# Substitutions in an antibody Fv against a Burkholderia ambifaria phage tail assembly chaperone

Target chaperone (possibly a single domain): MRAEHVRLFRDMALRSTDSKTIAPPDAPDYIKALAVAWASYREALRNVPEQERFPFEVTWPAPPDEQLAGQ

Starting Fv: VH: QVQLVESGGGVVQPGRSLRLSCAASGFTFSDYYIHWVRQAPGKGLEWVALIFVDGDSEYYADSVKGRFTISRDNSKNTVYLQVNTLRAEDTALYYCARELSDGDHLHPFVLEYWGQGTLVTVSS VL: QSVLTQPPSVSAAPGQMVTISCSGSSSNIGAMDVSWYQHLPGTAPKLLIYDNNKRPSGIPDRFSGSKSGTSVTLGITGLQTGDEADYYCGTQDLSPFGLVFGGGTKLTVL

Structure prediction before any mutation:
């Protein structure tokens, strides 16, 4: 896959998850933990071009499992 | 008015090849990604391939990798699907489809306009 | 091999409401936007919903979409006999790369 296409799909994944990092201050703790996990996922997405074999071998980060929120 | 018209389907024996065509009109063809999607009899939709605007960046479903080739000729407003080494499971109605145009945002995997399809039957 | 799960069929009478579910995983529906397609017999598929809940121009507001976690739902109110069709959810998957569809849901209007 070409570098510009990997960046395009990374940017689409970022756009699709923009709202996932937002938790109200009065939200339950598991919702706040989810927002932190989504922020970590998005940071891993931003770092995809820094992978050693980019763009020839790309490991996409796994997004948070919302069933495991609060662990 | 956006229009996509597929052609080139037919009845062929296993191991043979066909070239499918998708003729486009009503939009600036060179600005859009084009997909092929197929539907086997009694089955659901299955994505087959994607070609980017520059015509040298193609992507395929695992089920067709190494056997199918997507290509485009922007001067003819046409996308092709070369279907080689055909198998019985390749029997399907083959659609071409264009990505969504929504202002300034790209939606490469949102298929706004579809053709009527061209039927490929692989029969021994 | 659909990784997105839809009920094989649903039915309701004209004027009623129906919902069609589509379940996936954290890597597809959980992290990516979803589209819905209508496939009337003998016609081309038609885009109904994109970005989980947006309607393209010309789609009436009795069609709606929603997303919760790793599942999405297509809602259809004021059912008409012309709504009898197959309905597919679709989304991008990054690994393996491509566009994935649900198995389809046949809507019967009785």
């Amino acid at each position: 896959m070409r570098a510009e296409h990997v960046r395009l799909f990374r940017d689409m994944a970022l756009r699709s998850t923009d709202s996932k990092t937002i938790a109200p201050p009065d939200a339950p703790d598991y919702i706040k933990a989810l927002a932190v996990a989504w922020a970590s996922y998005r940071e891993a997405l931003r770092n995809v071009p820094e992978q050693e074999r980019f763009p020839f071998e790309v490991t996409w980060p796994a997004p948070p499992d919302e069933q495991l929120a609060g662990q | 008015q956006v229009q996509l018209v597929e052609s080139g389907g037919g009845v062929v024996q296993p191991g043979r090849s066909l070239r499918l065509s998708c003729a486009a009109s009503g939009f600036t063809f060179s600005d859009y990604y084009i997909h092929w999607v197929r539907q086997a009899p009694g089955k659901g939709l299955e994505w087959v391939a994607l070609i980017f605007v520059d015509g040298d960046s193609e992507y395929y479903a695992d089920s067709v990798k190494g056997r199918f080739t997507i290509s485009r000729d922007n001067s003819k407003n046409t996308v092709y699907l070369q279907v080689n080494t055909l198998r019985a499971e390749d029997t399907a109605l083959y659609y071409c489809a264009r990505e969504l145009s929504d202002g300034d945002h790209l939606h490469p995997f949102v298929l706004e306009y579809w053709g009527q399809g061209t039927l490929v039957t692989v029969s021994s | 091999q659909s990784v997105l799960t839809q009920p094989p069929s649903v039915s309701a009478a004209p004027g009623q409401m129906v919902t069609i579910s589509c379940s996936g995983s954290s890597s597809n529906i959980g992290a990516m936007d979803v589209s819905w397609y209508q496939h009337l017999p003998g016609t081309a598929p038609k885009l109904l919903i994109y970005d989980n809940n947006k309607r393209p121009s010309g789609i009436p507001d009795r069609f709606s979409g929603s997303k919760s976690g790793t599942s999405v739902t297509l809602g259809i109110t004021g059912l008409q006999t012309g709504d009898e069709a197959d309905y597919y959810c679709g989304t991008q998957d990054l690994s393996p790369f491509g566009l994935v569809f649900g198995g389809g849901t046949k809507l019967t209007v009785l």

The site centred on the target's helical residues His5, Leu8, Phe9, Met12, Ala13 and Ser16. Met1 and Arg2 lay at one edge, and Trp38, Trp60 and Pro63 faced the light chain. All structures and binding effects here were computed by a predictive model, not measured. Each antibody chain is numbered sequentially, and "the baseline" means the best design at that point.

## CDR-H2 and the target's N-terminus

Binding-wise, the mutant with heavy-chain p.Phe52Leu and p.Tyr59Leu plus light-chain p.Gly30Pro was predicted to be severely impaired. Heavy-chain Phe52 had rested against target His5 and Phe9, and Tyr59 against Met1, while light-chain Gly30 only grazed the target. The mutant could not be placed reliably, so its new contacts were unknown.

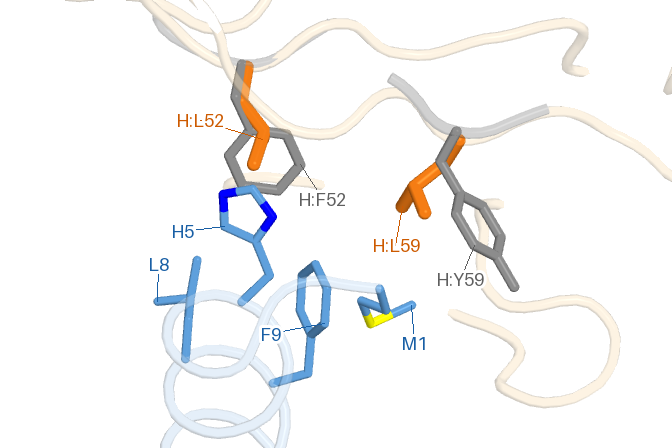
Heavy-chain p.Phe52Leu and p.Tyr59Leu on the earlier pose near target Met1, His5 and Phe9, with old side chains gray, new ones orange and target residues blue. Only one of the repeated predictions is pictured each time, with dashes for its possible hydrogen bonds; a bond that most other predictions lack is treated as absent in the text.

Heavy-chain p.Asp56Glu with p.Tyr59Leu bound more weakly than the baseline in the model. Leu59 touched target Met1 and Phe9, but Glu56 lost aspartate's salt bridge to Arg2, suggesting that side-chain length mattered as well as charge. Light-chain Ala31 also left target Trp38.

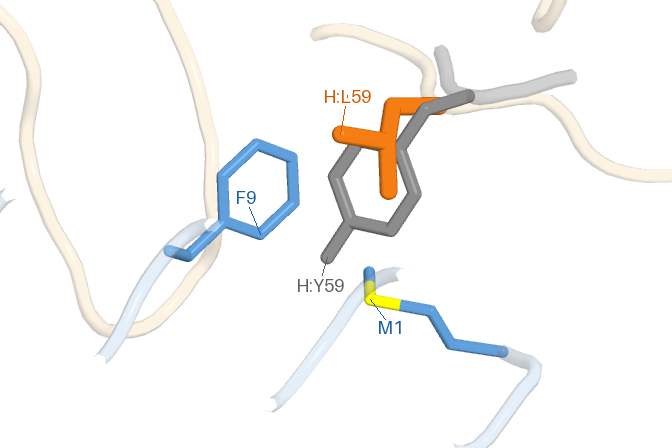
Heavy-chain p.Tyr59Leu beside target Met1 and Phe9.

Heavy-chain p.Phe52Met and p.Asp56Glu with light-chain p.Asp33Asn were expected to weaken the complex greatly. No dependable pose emerged. The original residues had supplied a ring against target His5 and Phe9, a salt bridge to Arg2 and a hydrogen bond to Ser16, respectively.

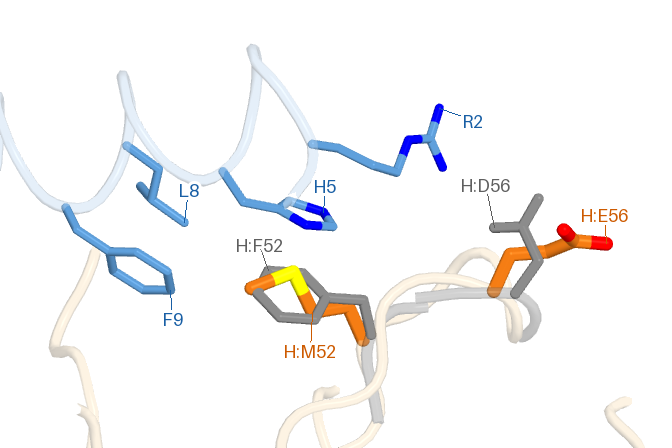
Heavy-chain p.Phe52Met and p.Asp56Glu on the earlier pose near target Arg2, His5 and Phe9.

The mutant pairing heavy-chain p.Ser57Gln with light-chain p.Gln92Tyr came out impaired in predicted binding. Gln57 lay against target Arg2 without serine's hydrogen bond, while Tyr92 pressed on Met12, which glutamine had only brushed. The pose moved, separating heavy-chain Tyr59 from target Met1 and light-chain Ala31 from Trp38.

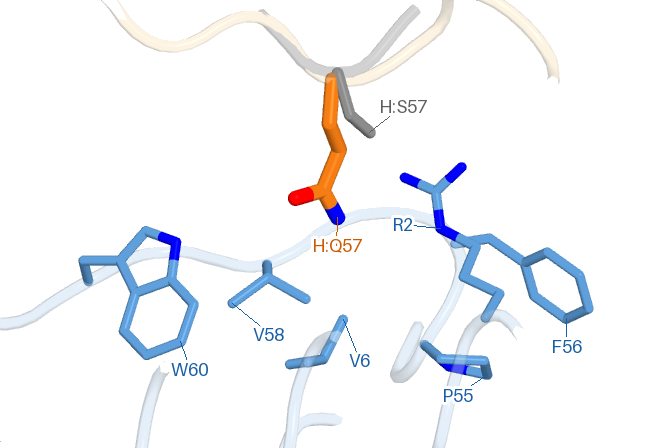
Heavy-chain p.Ser57Gln near target Arg2, with the old binder laid onto the new pose.

## The light-chain loops and the helix face

With light-chain p.Ser27Ala and p.Phe97Trp, computed binding was far weaker than the baseline's, and placement was uncertain. Ser27 had merely skimmed target Pro63, whereas Phe97 had met Met1 and Phe9. Tryptophan may have been too bulky there.

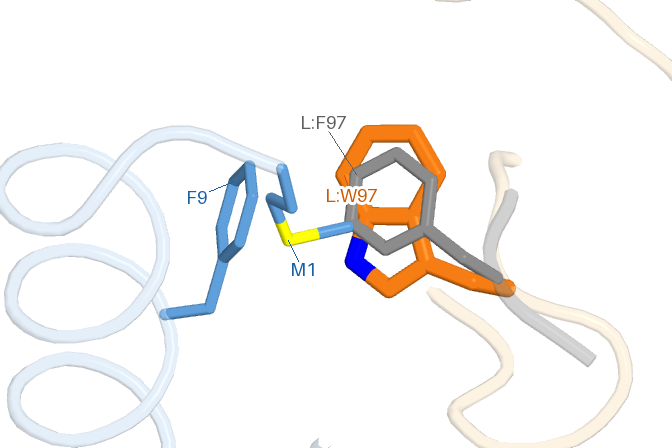
Light-chain p.Phe97Trp beside target Met1 and Phe9.

Light-chain p.Ala31Tyr with p.Met32Lys was expected to destabilize the complex badly, and gave no trustworthy pose. Ala31 had fitted against target Trp38 and Pro63, and Met32 against Ala13. A large ring or a charge could plausibly have disrupted these nonpolar contacts.

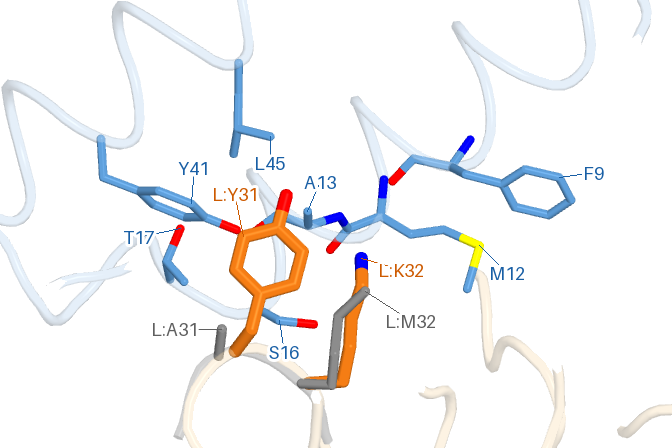
Light-chain p.Ala31Tyr and p.Met32Lys on the earlier pose near target Met12, Ala13 and Tyr41.

For heavy-chain p.Leu106Tyr with light-chain p.Met32Ile and p.Phe97Leu, predicted binding was improved. Heavy-chain Tyr106 kept the contact with target Leu8 and added a backbone hydrogen bond with Arg15. Light-chain Ile32 reached target Met12 as well as Ala13, and Leu97 kept Phe9 but released Met1.

Nearby, heavy-chain Pro108 gained target Phe9, light-chain Gln92 gained Met12, and light-chain Asp33 added a backbone hydrogen bond with Ser16. This suggested a closer fit along the helix, though no single substitution could be credited. All three entered the baseline.

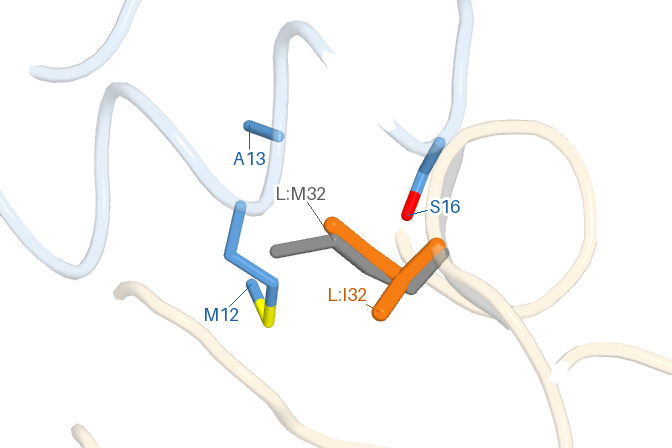
Light-chain p.Met32Ile beside target Met12, Ala13 and Ser16.

The light-chain p.Ser95Thr and p.Leu97Gly mutant was modelled as binding much more weakly, with no settled pose. Ser95 had been marginal to target Trp60. Glycine removed the side chain covering Phe9, probably leaving a gap and a looser loop.

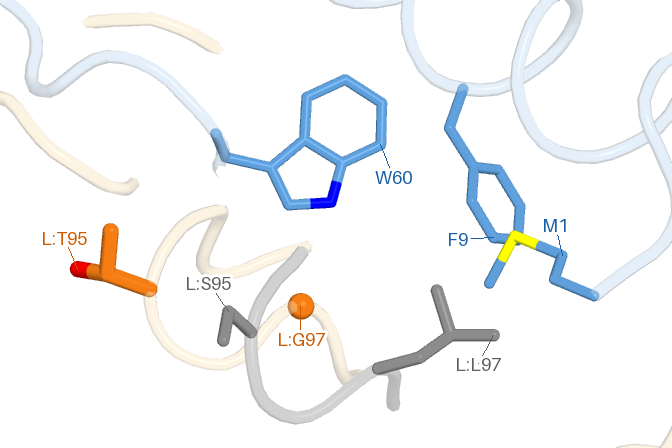
Light-chain p.Ser95Thr and p.Leu97Gly near target Met1, Phe9 and Trp60.

Light-chain p.Ser27Met, p.Leu94Ile and p.Leu97Phe were expected to weaken the complex sharply. Locally they looked reasonable: Met27 settled against target Pro63, Ile94 kept Trp60, and Phe97 touched Met1 and Phe9. However, the pose shifted, breaking the salt bridge from heavy-chain Asp56 to target Arg2. Heavy-chain Pro108 also lost Phe9, and light-chain Ile32 lost Met12.

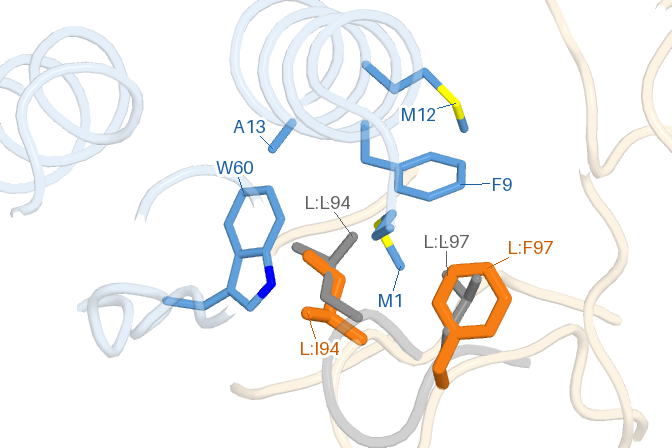
Light-chain p.Leu94Ile and p.Leu97Phe near target Met1, Phe9 and Trp60.

## Target Phe9 and its surroundings

Predicted binding of the heavy-chain p.Phe52His and p.Pro108Tyr mutant was heavily impaired, and its position was unresolved. Both original residues had touched target Phe9. Histidine's greater polarity or tyrosine's bulk may have spoiled that patch.

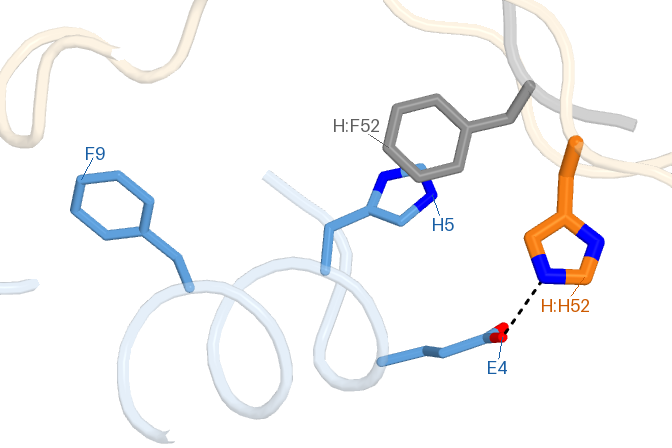
Heavy-chain p.Phe52His near target Glu4, His5 and Phe9.

Heavy-chain p.Asp54Trp with light-chain p.Ser26Met and p.Asp33Gln gave far weaker computed binding and no credible pose. Tryptophan removed a like charge near target Glu4, but also the carboxylate paired with Arg2. Light-chain Asp33 had hydrogen-bonded to target Ser16, while Ser26 had only skirted the Pro63 to Asp65 loop.

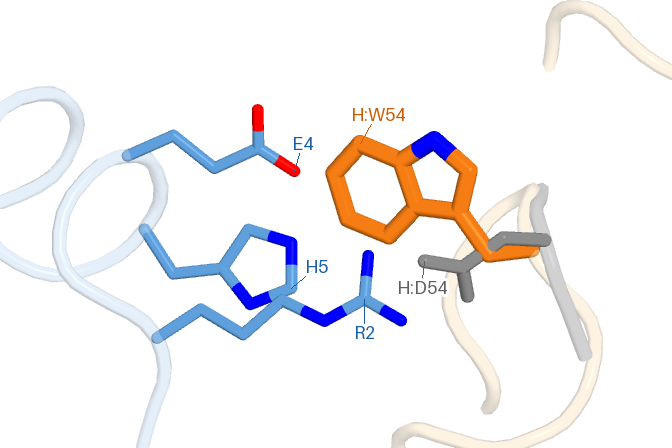
Heavy-chain p.Asp54Trp on the earlier pose near target Arg2, Glu4 and His5.

Heavy-chain p.Phe52Ile with light-chain p.Ser26Thr and p.Leu97Asn was expected to weaken the complex drastically. The model found no convincing arrangement. Target Phe9 stood to lose an aromatic neighbour at heavy-chain 52 and gain a polar one at light-chain 97, a likely mismatch for its greasy ring.

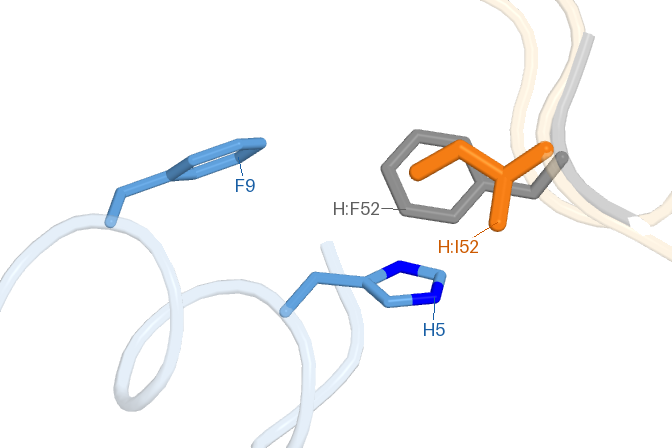
Heavy-chain p.Phe52Ile on the earlier pose beside target His5 and Phe9.

Binding-wise, the heavy-chain p.Tyr33Asn and p.Phe109Met mutant was predicted to be improved. Tyr33 had touched target Leu8 and Phe109 had touched Phe9, yet neither replacement made a steady contact, and heavy-chain Asp56 lost its salt bridge to Arg2. Light-chain Gln92 gained target Phe9 and Leu97 gained Met1. Smaller side chains perhaps let the light chain settle closer, but the contacts did not fully explain the result. Both substitutions were carried forward.

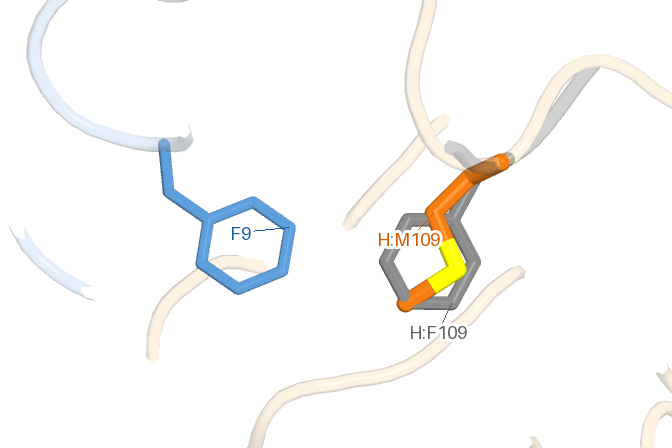
Heavy-chain p.Phe109Met beside target Phe9.

## CDR-H3 and neighbouring loops

Heavy-chain p.Pro108Ser and p.Glu112Gly with light-chain p.Pro96Leu bound far more weakly than the new baseline in the model. Ser108 kept target Met12 but lost Phe9, and the other two positions had no lasting target contact before or after. Heavy-chain His105 and Tyr106 both let go of target Arg15, and Tyr106 left Leu8, possibly through a change in loop shape.

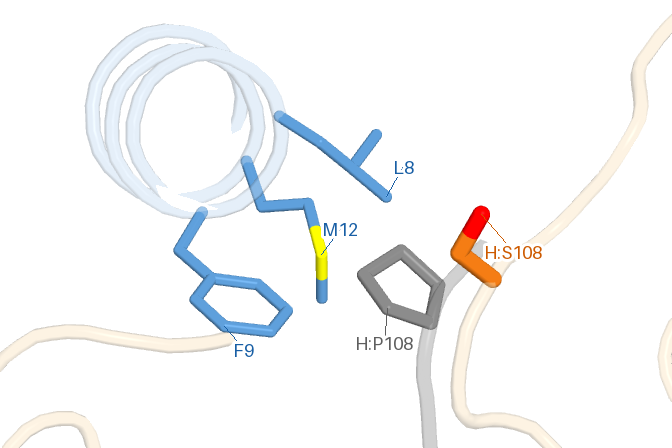
Heavy-chain p.Pro108Ser near target Leu8, Phe9 and Met12.

Heavy-chain p.Hisogen105Glu was not a separate mutant: p.His105Glu came with p.His107Tyr, and the pair was expected to weaken the complex greatly. His105 had leaned on target Arg15, but glutamate made no steady contact despite its complementary charge. Tyr107 came only fleetingly near Arg15. Heavy-chain Tyr106 lost its backbone hydrogen bond, and Pro108 traded target Phe9 for Leu8.

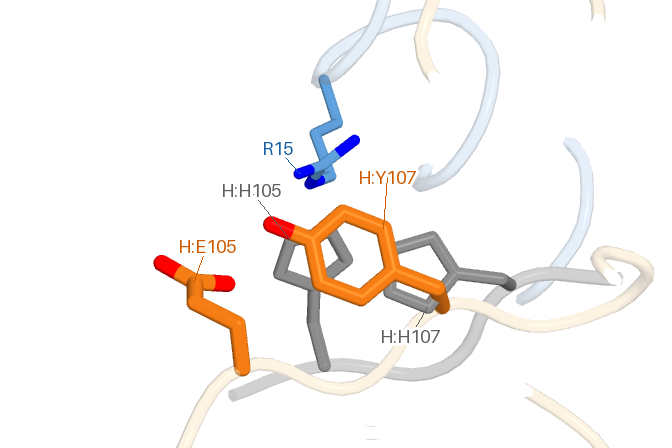
Heavy-chain p.His105Glu and p.His107Tyr near target Arg15.

The mutant with heavy-chain p.Phe52Ser and p.Tyr59Asn plus light-chain p.Ile32Ser was severely impaired in predicted binding and could not be docked with confidence. Small polar groups replaced side chains that had covered target Met1, His5, Phe9, Met12 and Ala13, presumably stripping much of the hydrophobic interface. Tyr59 had by then also hydrogen-bonded to His5.

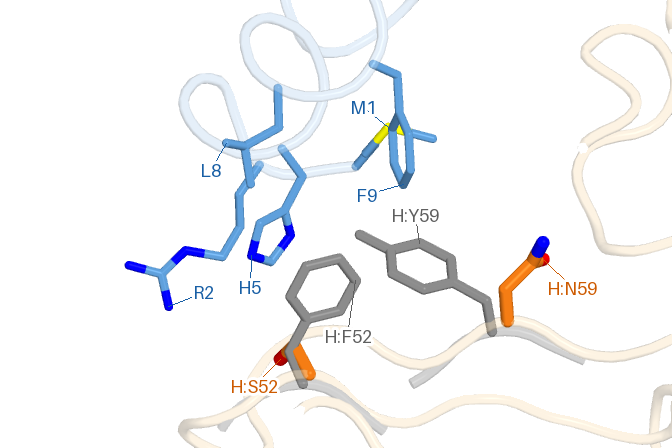
Heavy-chain p.Phe52Ser and p.Tyr59Asn on the earlier pose near target Met1, His5 and Phe9.

Heavy-chain p.His107Tyr with light-chain p.Pro96Leu gave much weaker modelled binding. Neither position held the target before or after, so the effect was probably indirect. Again heavy-chain Tyr106 lost its hydrogen bond with target Arg15, and Pro108 exchanged Phe9 for Leu8. The recurrence pointed to p.His107Tyr without isolating it.

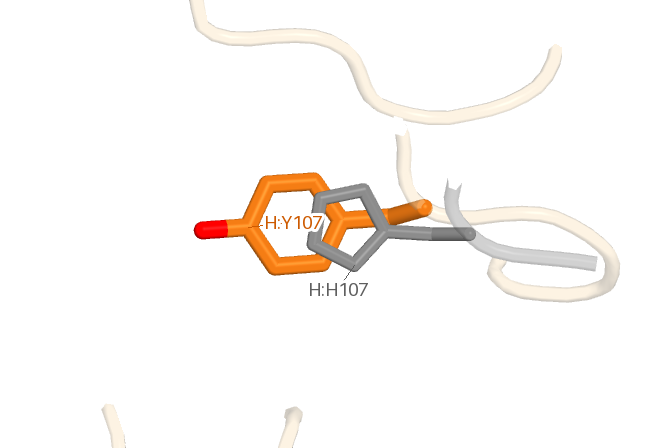
Heavy-chain p.His107Tyr, with no target residue close enough to be drawn.

Heavy-chain p.His105Glu and p.Pro108Ser with light-chain p.Pro96Leu were expected to weaken the complex substantially. Glu105 lost target Arg15, Ser108 lost Phe9, and Leu96 made no stable contact. Light-chain Asp51 gained a salt bridge to Arg15, but light-chain Lys54 brought a like charge close, and Ala31 left target Trp38 and Pro63.

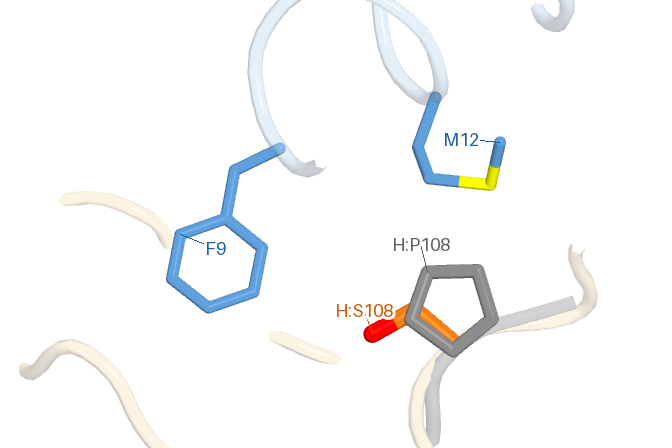
Heavy-chain p.Pro108Ser beside target Phe9 and Met12.

## The resulting interface

The best design carried heavy-chain p.Tyr33Asn, p.Leu106Tyr and p.Phe109Met with light-chain p.Met32Ile and p.Phe97Leu. It was predicted to bind far better than the start, with a confidently modelled interface.

Final Fv: VH: QVQLVESGGGVVQPGRSLRLSCAASGFTFSDYNIHWVRQAPGKGLEWVALIFVDGDSEYYADSVKGRFTISRDNSKNTVYLQVNTLRAEDTALYYCARELSDGDHYHPMVLEYWGQGTLVTVSS VL: QSVLTQPPSVSAAPGQMVTISCSGSSSNIGAIDVSWYQHLPGTAPKLLIYDNNKRPSGIPDRFSGSKSGTSVTLGITGLQTGDEADYYCGTQDLSPLGLVFGGGTKLTVL

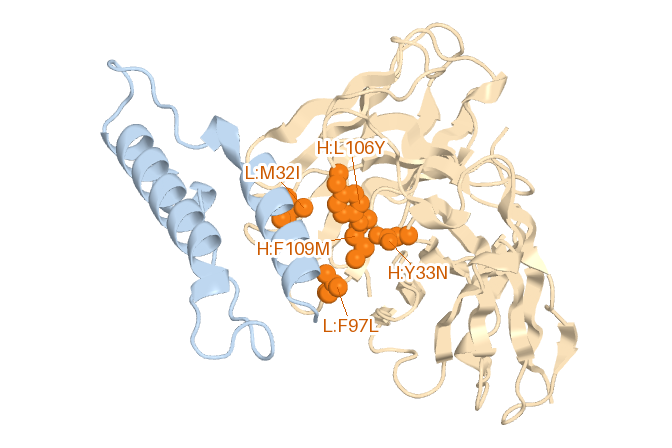
The whole final complex, with the target pale blue, the binder pale orange and side chains that differ from the start as orange spheres.

The predictions favored close, largely nonpolar coverage of target Phe9 and Met12. That meant phenylalanine at heavy-chain 52, proline at heavy-chain 108, and medium aliphatic residues at light-chain 32, 94 and 97, supported by light-chain Gln92. A small light-chain Ala31 suited target Trp38 and Pro63.

Around this core, the favored partners were heavy-chain Asp54 for target Arg2, Tyr59 for Met1 and His5, His105 for Arg15, and Tyr106 for Leu8 and Arg15, with light-chain Asp33 for Ser16. The rings at heavy-chain 33 and 109 and the salt bridge from heavy-chain Asp56 appeared dispensable.

Substitutions always came in groups, so individual preferences remained inferences. On that footing, the predictions argued against replacing heavy-chain Phe52, putting tryptophan, glycine or asparagine at light-chain 97, or making light-chain 32 polar. They also disfavored disturbing heavy-chain 105, 107 and 108 or light-chain Pro96, where even residues without target contacts may have held the loops in shape.